Student: What chemical problem does this site on a bacterial Rieske (2Fe-2S) protein pose?

The target is: MTTPNAPTQRRLGRADELPDGAVNPYYLDDRKWRVSVARVAGKLYAFDDLCTHEACPLSAGMLTGTTILCQCHGCRYDIATGTVLKGPAVRPLATYEVTETDGMITISG

The starting minibinder is: SELEREIDEFERYVNYLRREFEKVKIKSEEVERIRNFLKIFKKEVKEARKSKDPEETRRDIAEYMKMLRKIERKIEKLLRAQ

The predicted pose of the binder on its target:
């Protein structure tokens, strides 16, 4: 069935529910892990949903290009790299590989 | 200076959108998000005037102006709906 050393892949949701410019949160590991996926210019980006400052959901923020603005205190991140563009956050945002296969969004990790 | 002019323009736009937002009577999660963003931008005007890094400030303002245009469209849509 499974092969040794195959990357762990997790199906998140339907690709057609995530239009360009949108960000959706997804809950993993019995809701202990929240990941957001955004579609920007056709490409998918996956990152931790919780802001590294005070855990506000970034999926409720404002996406402009690949920049996301947190609505709580104004942290900004580059979702392609996880880089903090503007504080108060200091720690970068974790990002993940994400693909679209057979109409489903899948992350590795 | 050029930076001061850019900050003045940013501030005028924030103030304009805050005035337009006062006309929105609908209550929703979207309206609360817009309120929070406008509070952030008002704070960012103040921070821009205190800034010790002009180049970073100009990049920040450029990004915020893009976001304000999105907020304007959202406010216009809300006003038409009520």
């Amino acid at each position: 069935m499974t092969t040794p050393n195959a990357p762990t892949q997790r199906r998140l949701g339907r690709a057609d529910e995530l239009p360009d410019g949108a960000v959706n949160p997804y809950y993993l590991d019995d809701r202990k892990w929240r990941v957001s996926v955004a579609r920007v210019a056709g490409k998918l980006y996956a990152f931790d949903d919780l802001c590294t400052h005070e855990a506000c959901p970034l999926s409720a923020g404002m996406l402009t290009g690949t920049t996301i603005l947190c609505q709580c205190h104004g942290c900004r991140y580059d979702i392609a790299t996880g880089t903090v563009l503007k504080g108060p956050a200091v720690r970068p945002l974790a990002t993940y590989e994400v693909t679209e296969t057979d109409g489903m969004i899948t992350i590795s990790g | 200076s050029e930076l001061e002019r850019e900050i003045d323009e940013f501030e005028r736009y924030v103030n304009y959108l805050r005035r337009e937002f006062e006309k929105v009577k609908i209550k929703s999660e979207e309206v609360e998000r817009i309120r929070n963003f406008l509070k952030i931008f008002k704070k960012e005007v103040k921070e821009a005037r205190k800034s010790k890094d002009p180049e970073e400030t100009r990049r920040d303002i450029a990004e915020y102006m893009k976001m304000l245009r999105k907020i304007e469209r959202k406010i216009e849509k809300l006003l038409r709906a009520q």

Tutor: It mixes oily and polar surfaces. The target's strands expose Met62 and Leu69 among polar Thr64 and Gln71 and positively charged Arg76 and Lys86. The 82-residue binder covers them with its second and third helices, and any polar group it shields from water needs another partner. All structures and outcomes here are predictions, with no measurements behind them.

Student: What does I40Y+Y64F do?

Tutor: Predicted affinity decreases sharply. Originally, binder Ile40 rests against the target's Gln71, His73 and Gly74 loop, and binder Tyr64 against target Arg76. The variant has no reliable placement. Tyrosine may crowd the loop, but the edits cannot be judged separately.

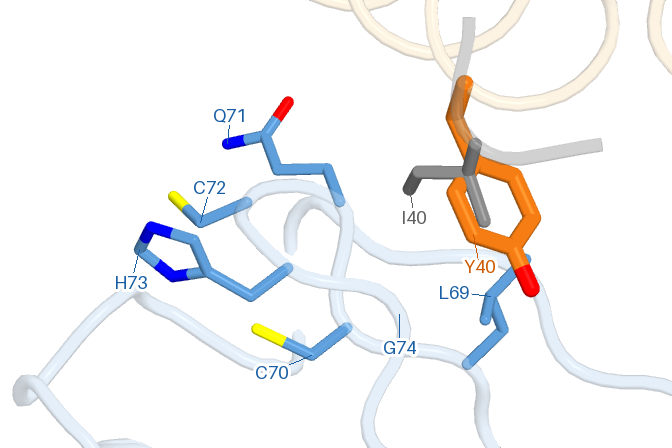
I40Y beside target Gln71, His73 and Gly74, with the old side chain gray, the new one orange and target residues blue. Here and below, any dashes link polar atoms that lie close in one sampled model; the description keeps to bonds found in a majority of the models.

Student: And E4K+F21L+F37L?

Tutor: Predicted binding is much weaker, so the start remains the running best. Binder positions 4 and 21, on the first helix, make no lasting target contact. Binder Phe37 covers target Gly61, Met62, Leu69 and Gln71, whereas leucine misses Gly61. Reduced coverage may contribute, as may changes within the binder's fold.

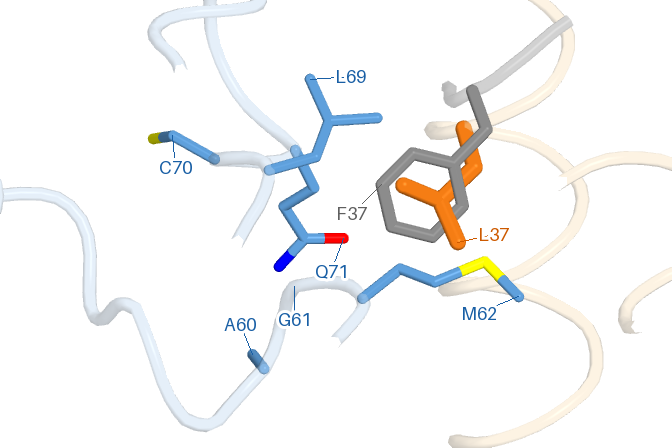
F37L with target Gly61, Met62, Leu69 and Gln71.

Student: How about E56K+K70Q?

Tutor: Predicted affinity increases, making this the running best. Binder Lys56 hydrogen-bonds to the target's Leu85 backbone, where glutamate had no steady contact. Binder Gln70 keeps lysine's bond to the target's Leu63 backbone, adds one to Thr64, and lies against Met62 and Thr64. Together these gains seem to outweigh a lost salt bridge between binder Asp60 and target Lys86.

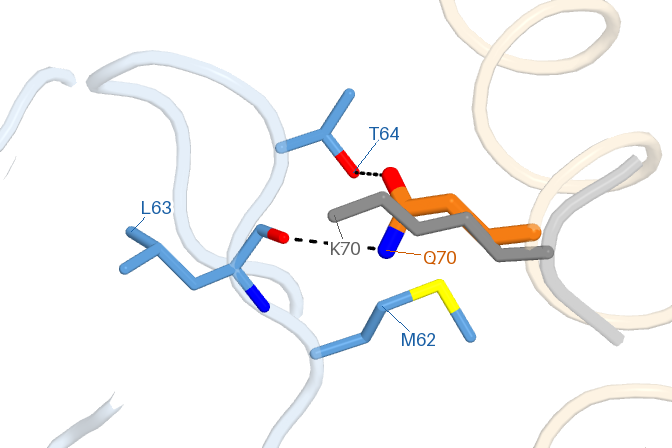
K70Q with target Met62, Leu63 and Thr64.

Student: With those carried forward, what does R33A+E63H do?

Tutor: It makes predicted binding far weaker. Binder Arg33 lies along target Ala60 and Gln71, while alanine only grazes Gln71. Binder His63 meets target Arg76 more closely than glutamate did, but apparently that cannot compensate.

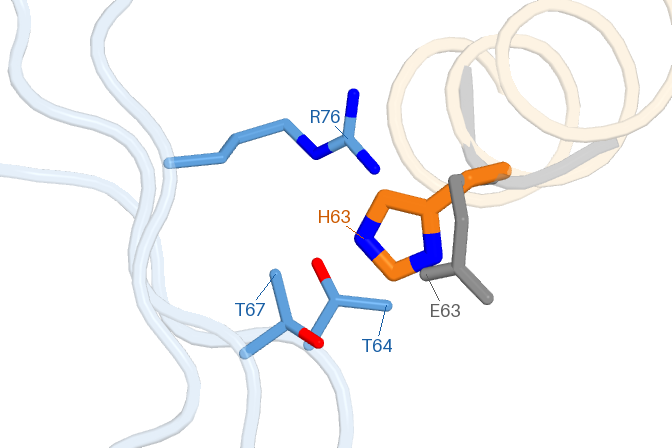
E63H near target Thr67 and Arg76.

Student: What about N36W+I40T+K56A?

Tutor: Modelled affinity decreases greatly, and no dependable complex emerges. The edits remove binder Asn36, which hydrogen-bonds to target Gln71, along with the loop-facing isoleucine and the lysine that reaches target Leu85. Any of these losses could matter.

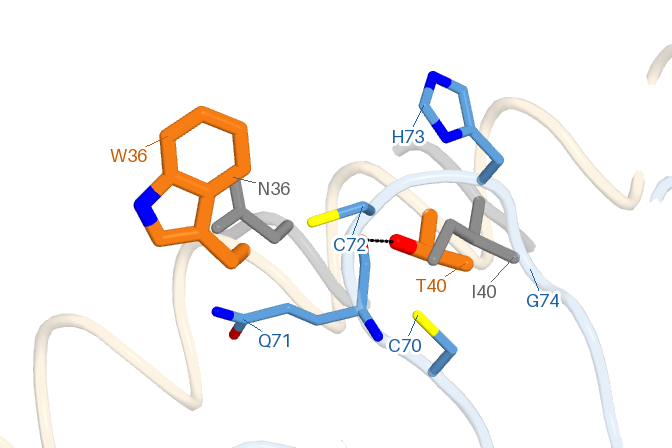
N36W+I40T by target Gln71, His73 and Gly74.

Student: And I40H+K66Q?

Tutor: Predicted binding is much weaker. Of the target loop, binder His40 retains only Gly74, while binder position 66 still touches target Thr64. Poorer loop coverage is the likelier cause, despite new bonds from binder Glu63 to target Thr67 and Arg76.

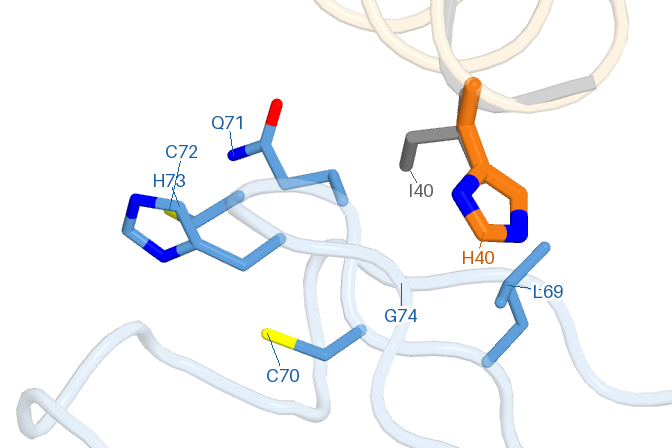
I40H with target Gln71, His73 and Gly74.

Student: What happens with I40L+K56E?

Tutor: There is a large decrease in predicted affinity. Binder Leu40 trades target His73 for Leu69, and binder Glu56 loses the backbone bond to target Leu85. Target Lys86 switches its salt bridge from binder Glu44 to Asp60, and binder Tyr64 leaves target Arg76. Leucine is about as oily as isoleucine, so shape may matter, though the charge reversal clouds that inference.

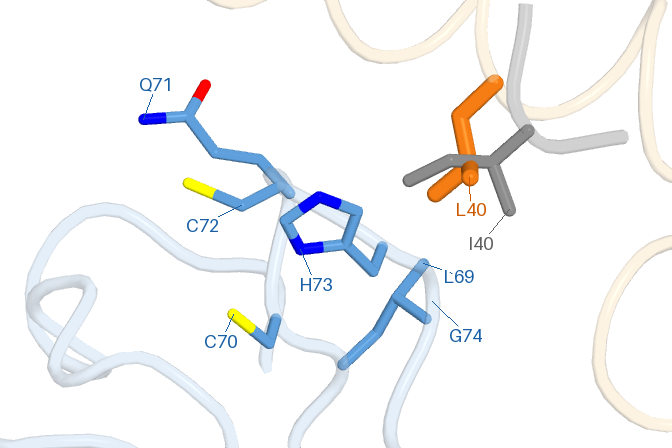
I40L with target Leu69, Gln71 and His73.

Student: How does F37T+I40H fare?

Tutor: Expected binding is far weaker, with no trustworthy bound arrangement. Two central hydrophobic binder residues become polar, probably leaving target Met62, Leu69 and the adjoining loop poorly covered.

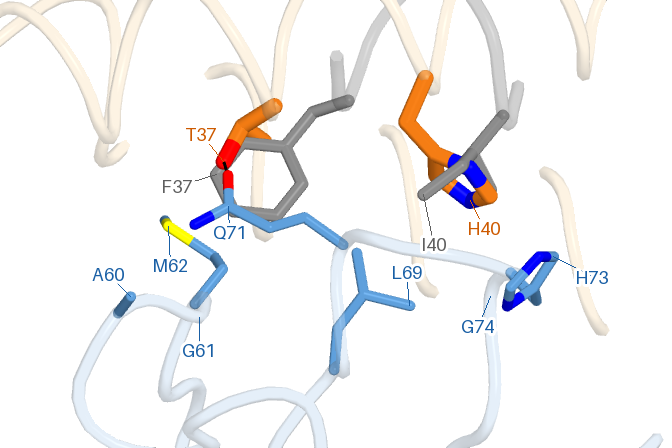
F37T+I40H near target Met62, Leu69 and Gln71.

Student: And F37L+K56E+Q70K?

Tutor: Predicted affinity decreases steeply. Binder Leu37 again misses target Gly61, and the two reversions lose the hydrogen bonds to target Leu85, Leu63 and Thr64. Binder Asp60 regains its salt bridge with target Lys86, which appears insufficient.

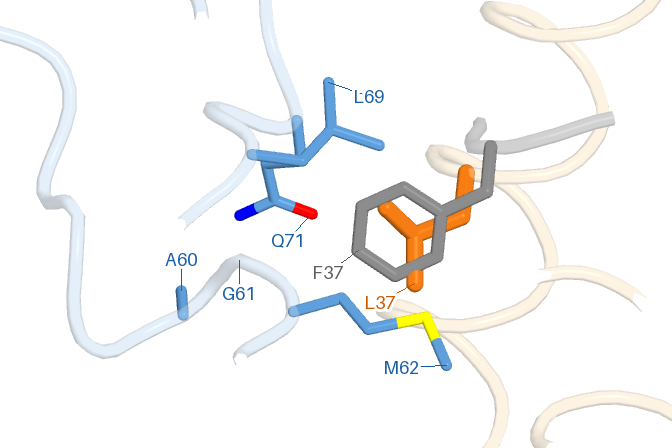
F37L beside target Gly61, Met62 and Leu69.

Student: What of F37M+E63D+Q70T?

Tutor: Computed binding is much weaker. Binder Met37 reaches the same target residues as phenylalanine, and binder Asp63 gains a salt bridge with target Arg76. Binder Thr70, however, keeps only target Met62, perhaps being too short for glutamine's hydrogen bonds. Flexible methionine may also be a poor substitute for a rigid ring.

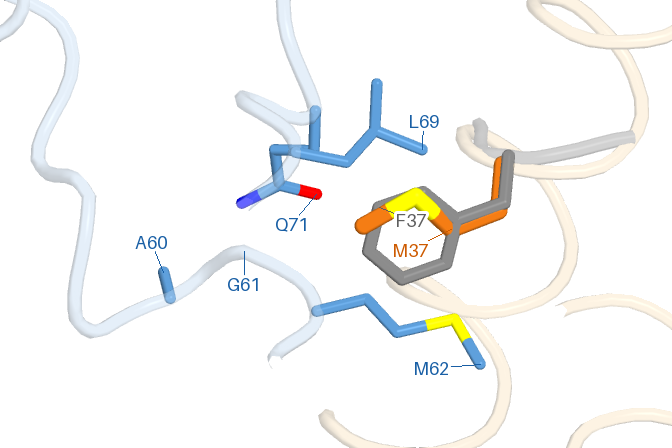
F37M with target Gly61, Met62, Leu69 and Gln71.

Student: And R33W+I40A+Q70I?

Tutor: Predicted affinity decreases sharply. The binder's position becomes uncertain, so only chemistry can suggest why: alanine offers the target loop little surface, isoleucine's side chain cannot hydrogen-bond to target Leu63 or Thr64, and tryptophan may not fit where arginine lay.

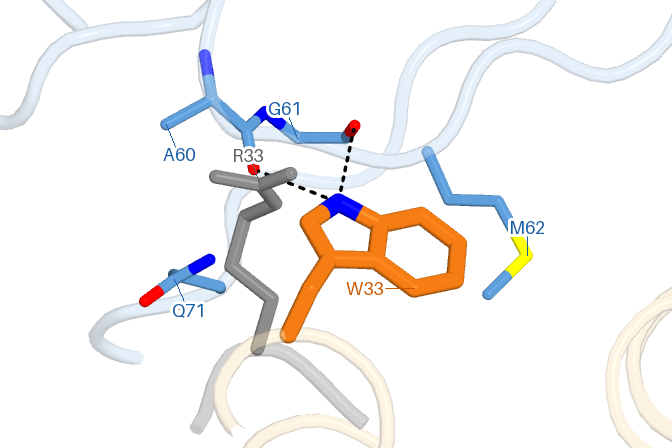
R33W near target Ala60 and Gln71.

Student: What does F37Y+I40V+E44H give?

Tutor: Far weaker predicted binding, without a convincing placement. Tyrosine brings a hydroxyl to a largely oily contact, valine shortens the loop-facing side chain, and histidine removes the negative charge paired with target Lys86. These modest changes may add up.

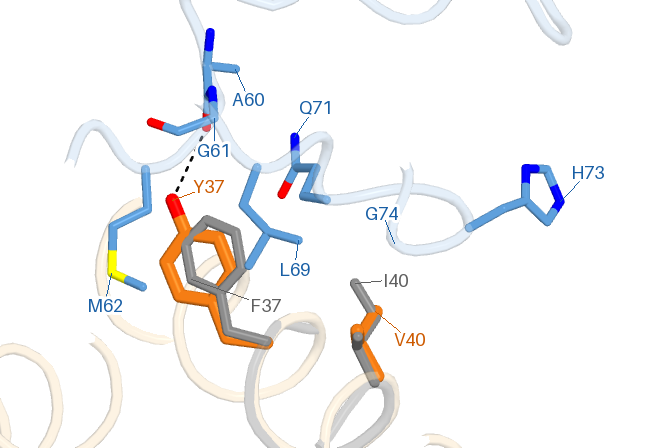
F37Y+I40V with target Met62, Leu69, Gln71 and His73.

Student: How about E44Y+Q70D?

Tutor: Predicted affinity decreases. Binder Tyr44 leans on target Lys86 without glutamate's salt bridge. Binder Asp70 still touches target Met62 but loses the bonds to Leu63 and Thr64, plausibly because aspartate is shorter and lacks glutamine's hydrogen-bond donor.

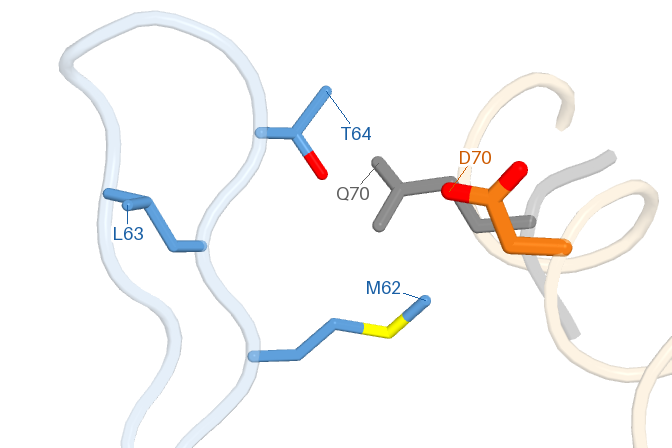
Q70D with target Met62, Leu63 and Thr64.

Student: And I40T+Q70M?

Tutor: Binding is predicted to be much weaker. Binder Thr40 merely brushes target Gln71 and Gly74, and binder Met70 meets target Met62 without hydrogen bonding. Methionine has roughly glutamine's reach, so length alone does not preserve those bonds, though the looser loop contact could also explain the outcome.

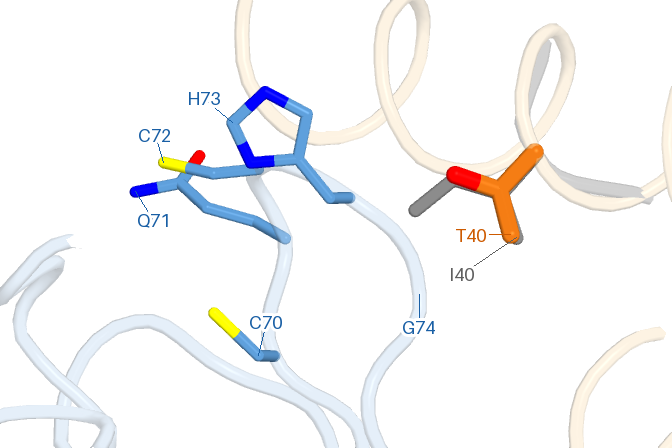
I40T beside target Gln71 and Gly74.

Student: What happens with E32Q+K50R+I71T?

Tutor: Predicted binding is stronger, and this variant becomes the running best. Binder positions 32 and 50 have no persistent target contact before or after. Binder Thr71 only skims target Met62, which isoleucine rested against, while binder Met67 gains contact with target Arg76. These contacts do not clearly explain the gain, and no single edit can be credited.

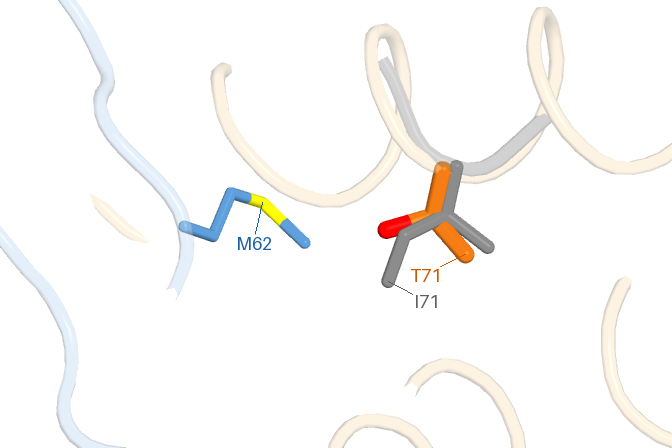
I71T beside target Met62.

Student: Building on that, what does K43R+E44G do?

Tutor: Predicted affinity decreases. Binder position 43 hardly reaches target His73 with either side chain. Binder Gly44 gives up the salt bridge to target Lys86, and binder Tyr64 loses its hydrogen bond and packing with target Arg76. Glycine may also loosen the helix.

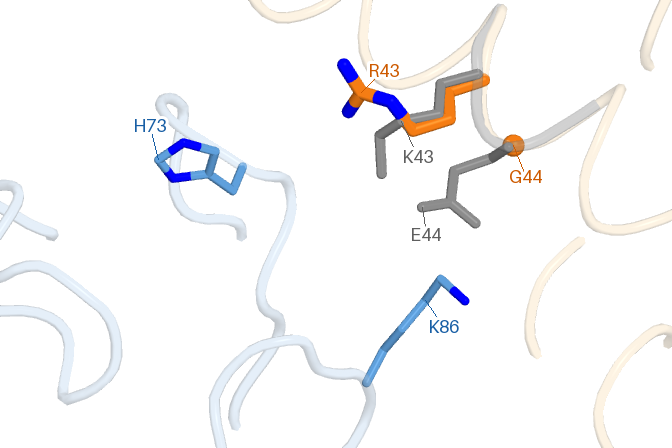
K43R+E44G near target His73 and Lys86.

Student: And E44W+D60K+Q70R?

Tutor: Modelled binding is far weaker, and the variant cannot be placed reliably. Binder Glu44 and Asp60 had paired with target Lys86 and Arg76. Removing both acids while adding positive charge probably repels that patch, and arginine may not reproduce glutamine's bonds to target Leu63 and Thr64.

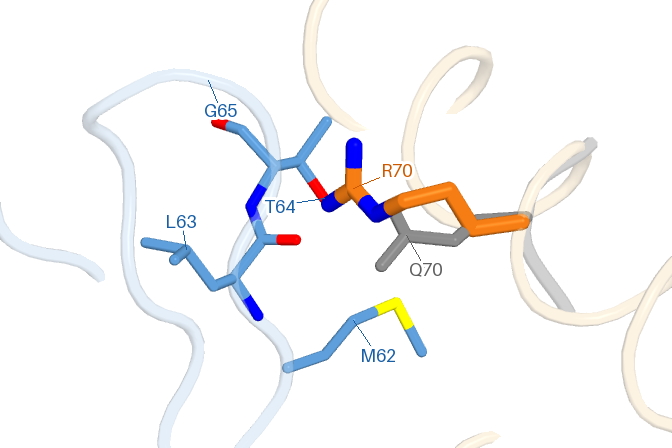
Q70R, laid onto the earlier design's pose, with target Met62, Leu63 and Thr64.

Student: Which design is best overall?

Tutor: The one carrying E56K+K70Q and E32Q+K50R+I71T. Its predicted binding is much stronger than the start's, and its interface is modelled with confidence.

Its sequence is: SELEREIDEFERYVNYLRREFEKVKIKSEEVQRIRNFLKIFKKEVKEARRSKDPEKTRRDIAEYMKMLRQTERKIEKLLRAQ

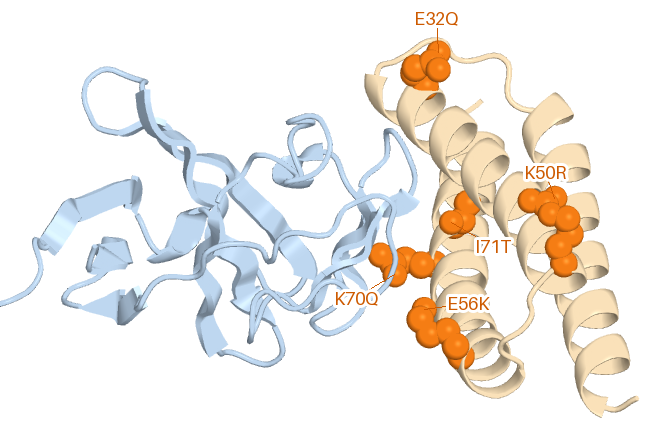
The final complex, with the target pale blue, the binder pale orange and side chains that differ from the start as orange spheres.

Student: So what does this target want from a binder?

Tutor: The predictions favor a closely fitted hydrophobic centre: binder Phe37, supported by Phe41 and Met67, over the target's Met62 and Leu69 patch, and binder Ile40 against the target's Gln71 to Gly74 loop.

Around it, they favor polar side chains with suitable reach. Binder Gln70 offers an amide to target Leu63 and Thr64, binder Asn36 another to target Gln71, and binder Lys56 reaches the target's Leu85 backbone. Binder Arg33 stretches along target Ala60 and Gln71. Acids answer the positive patch, with binder Glu44 and Glu47 at target Lys86, and binder Asp60, alongside Tyr64, at target Arg76.

They disfavor variants that reshape binder positions 37 or 40, replace the amide at 70, or strip away the acids at 44 and 60. Since every variant combines edits, these preferences are inferences from recurring patterns and modelled contacts.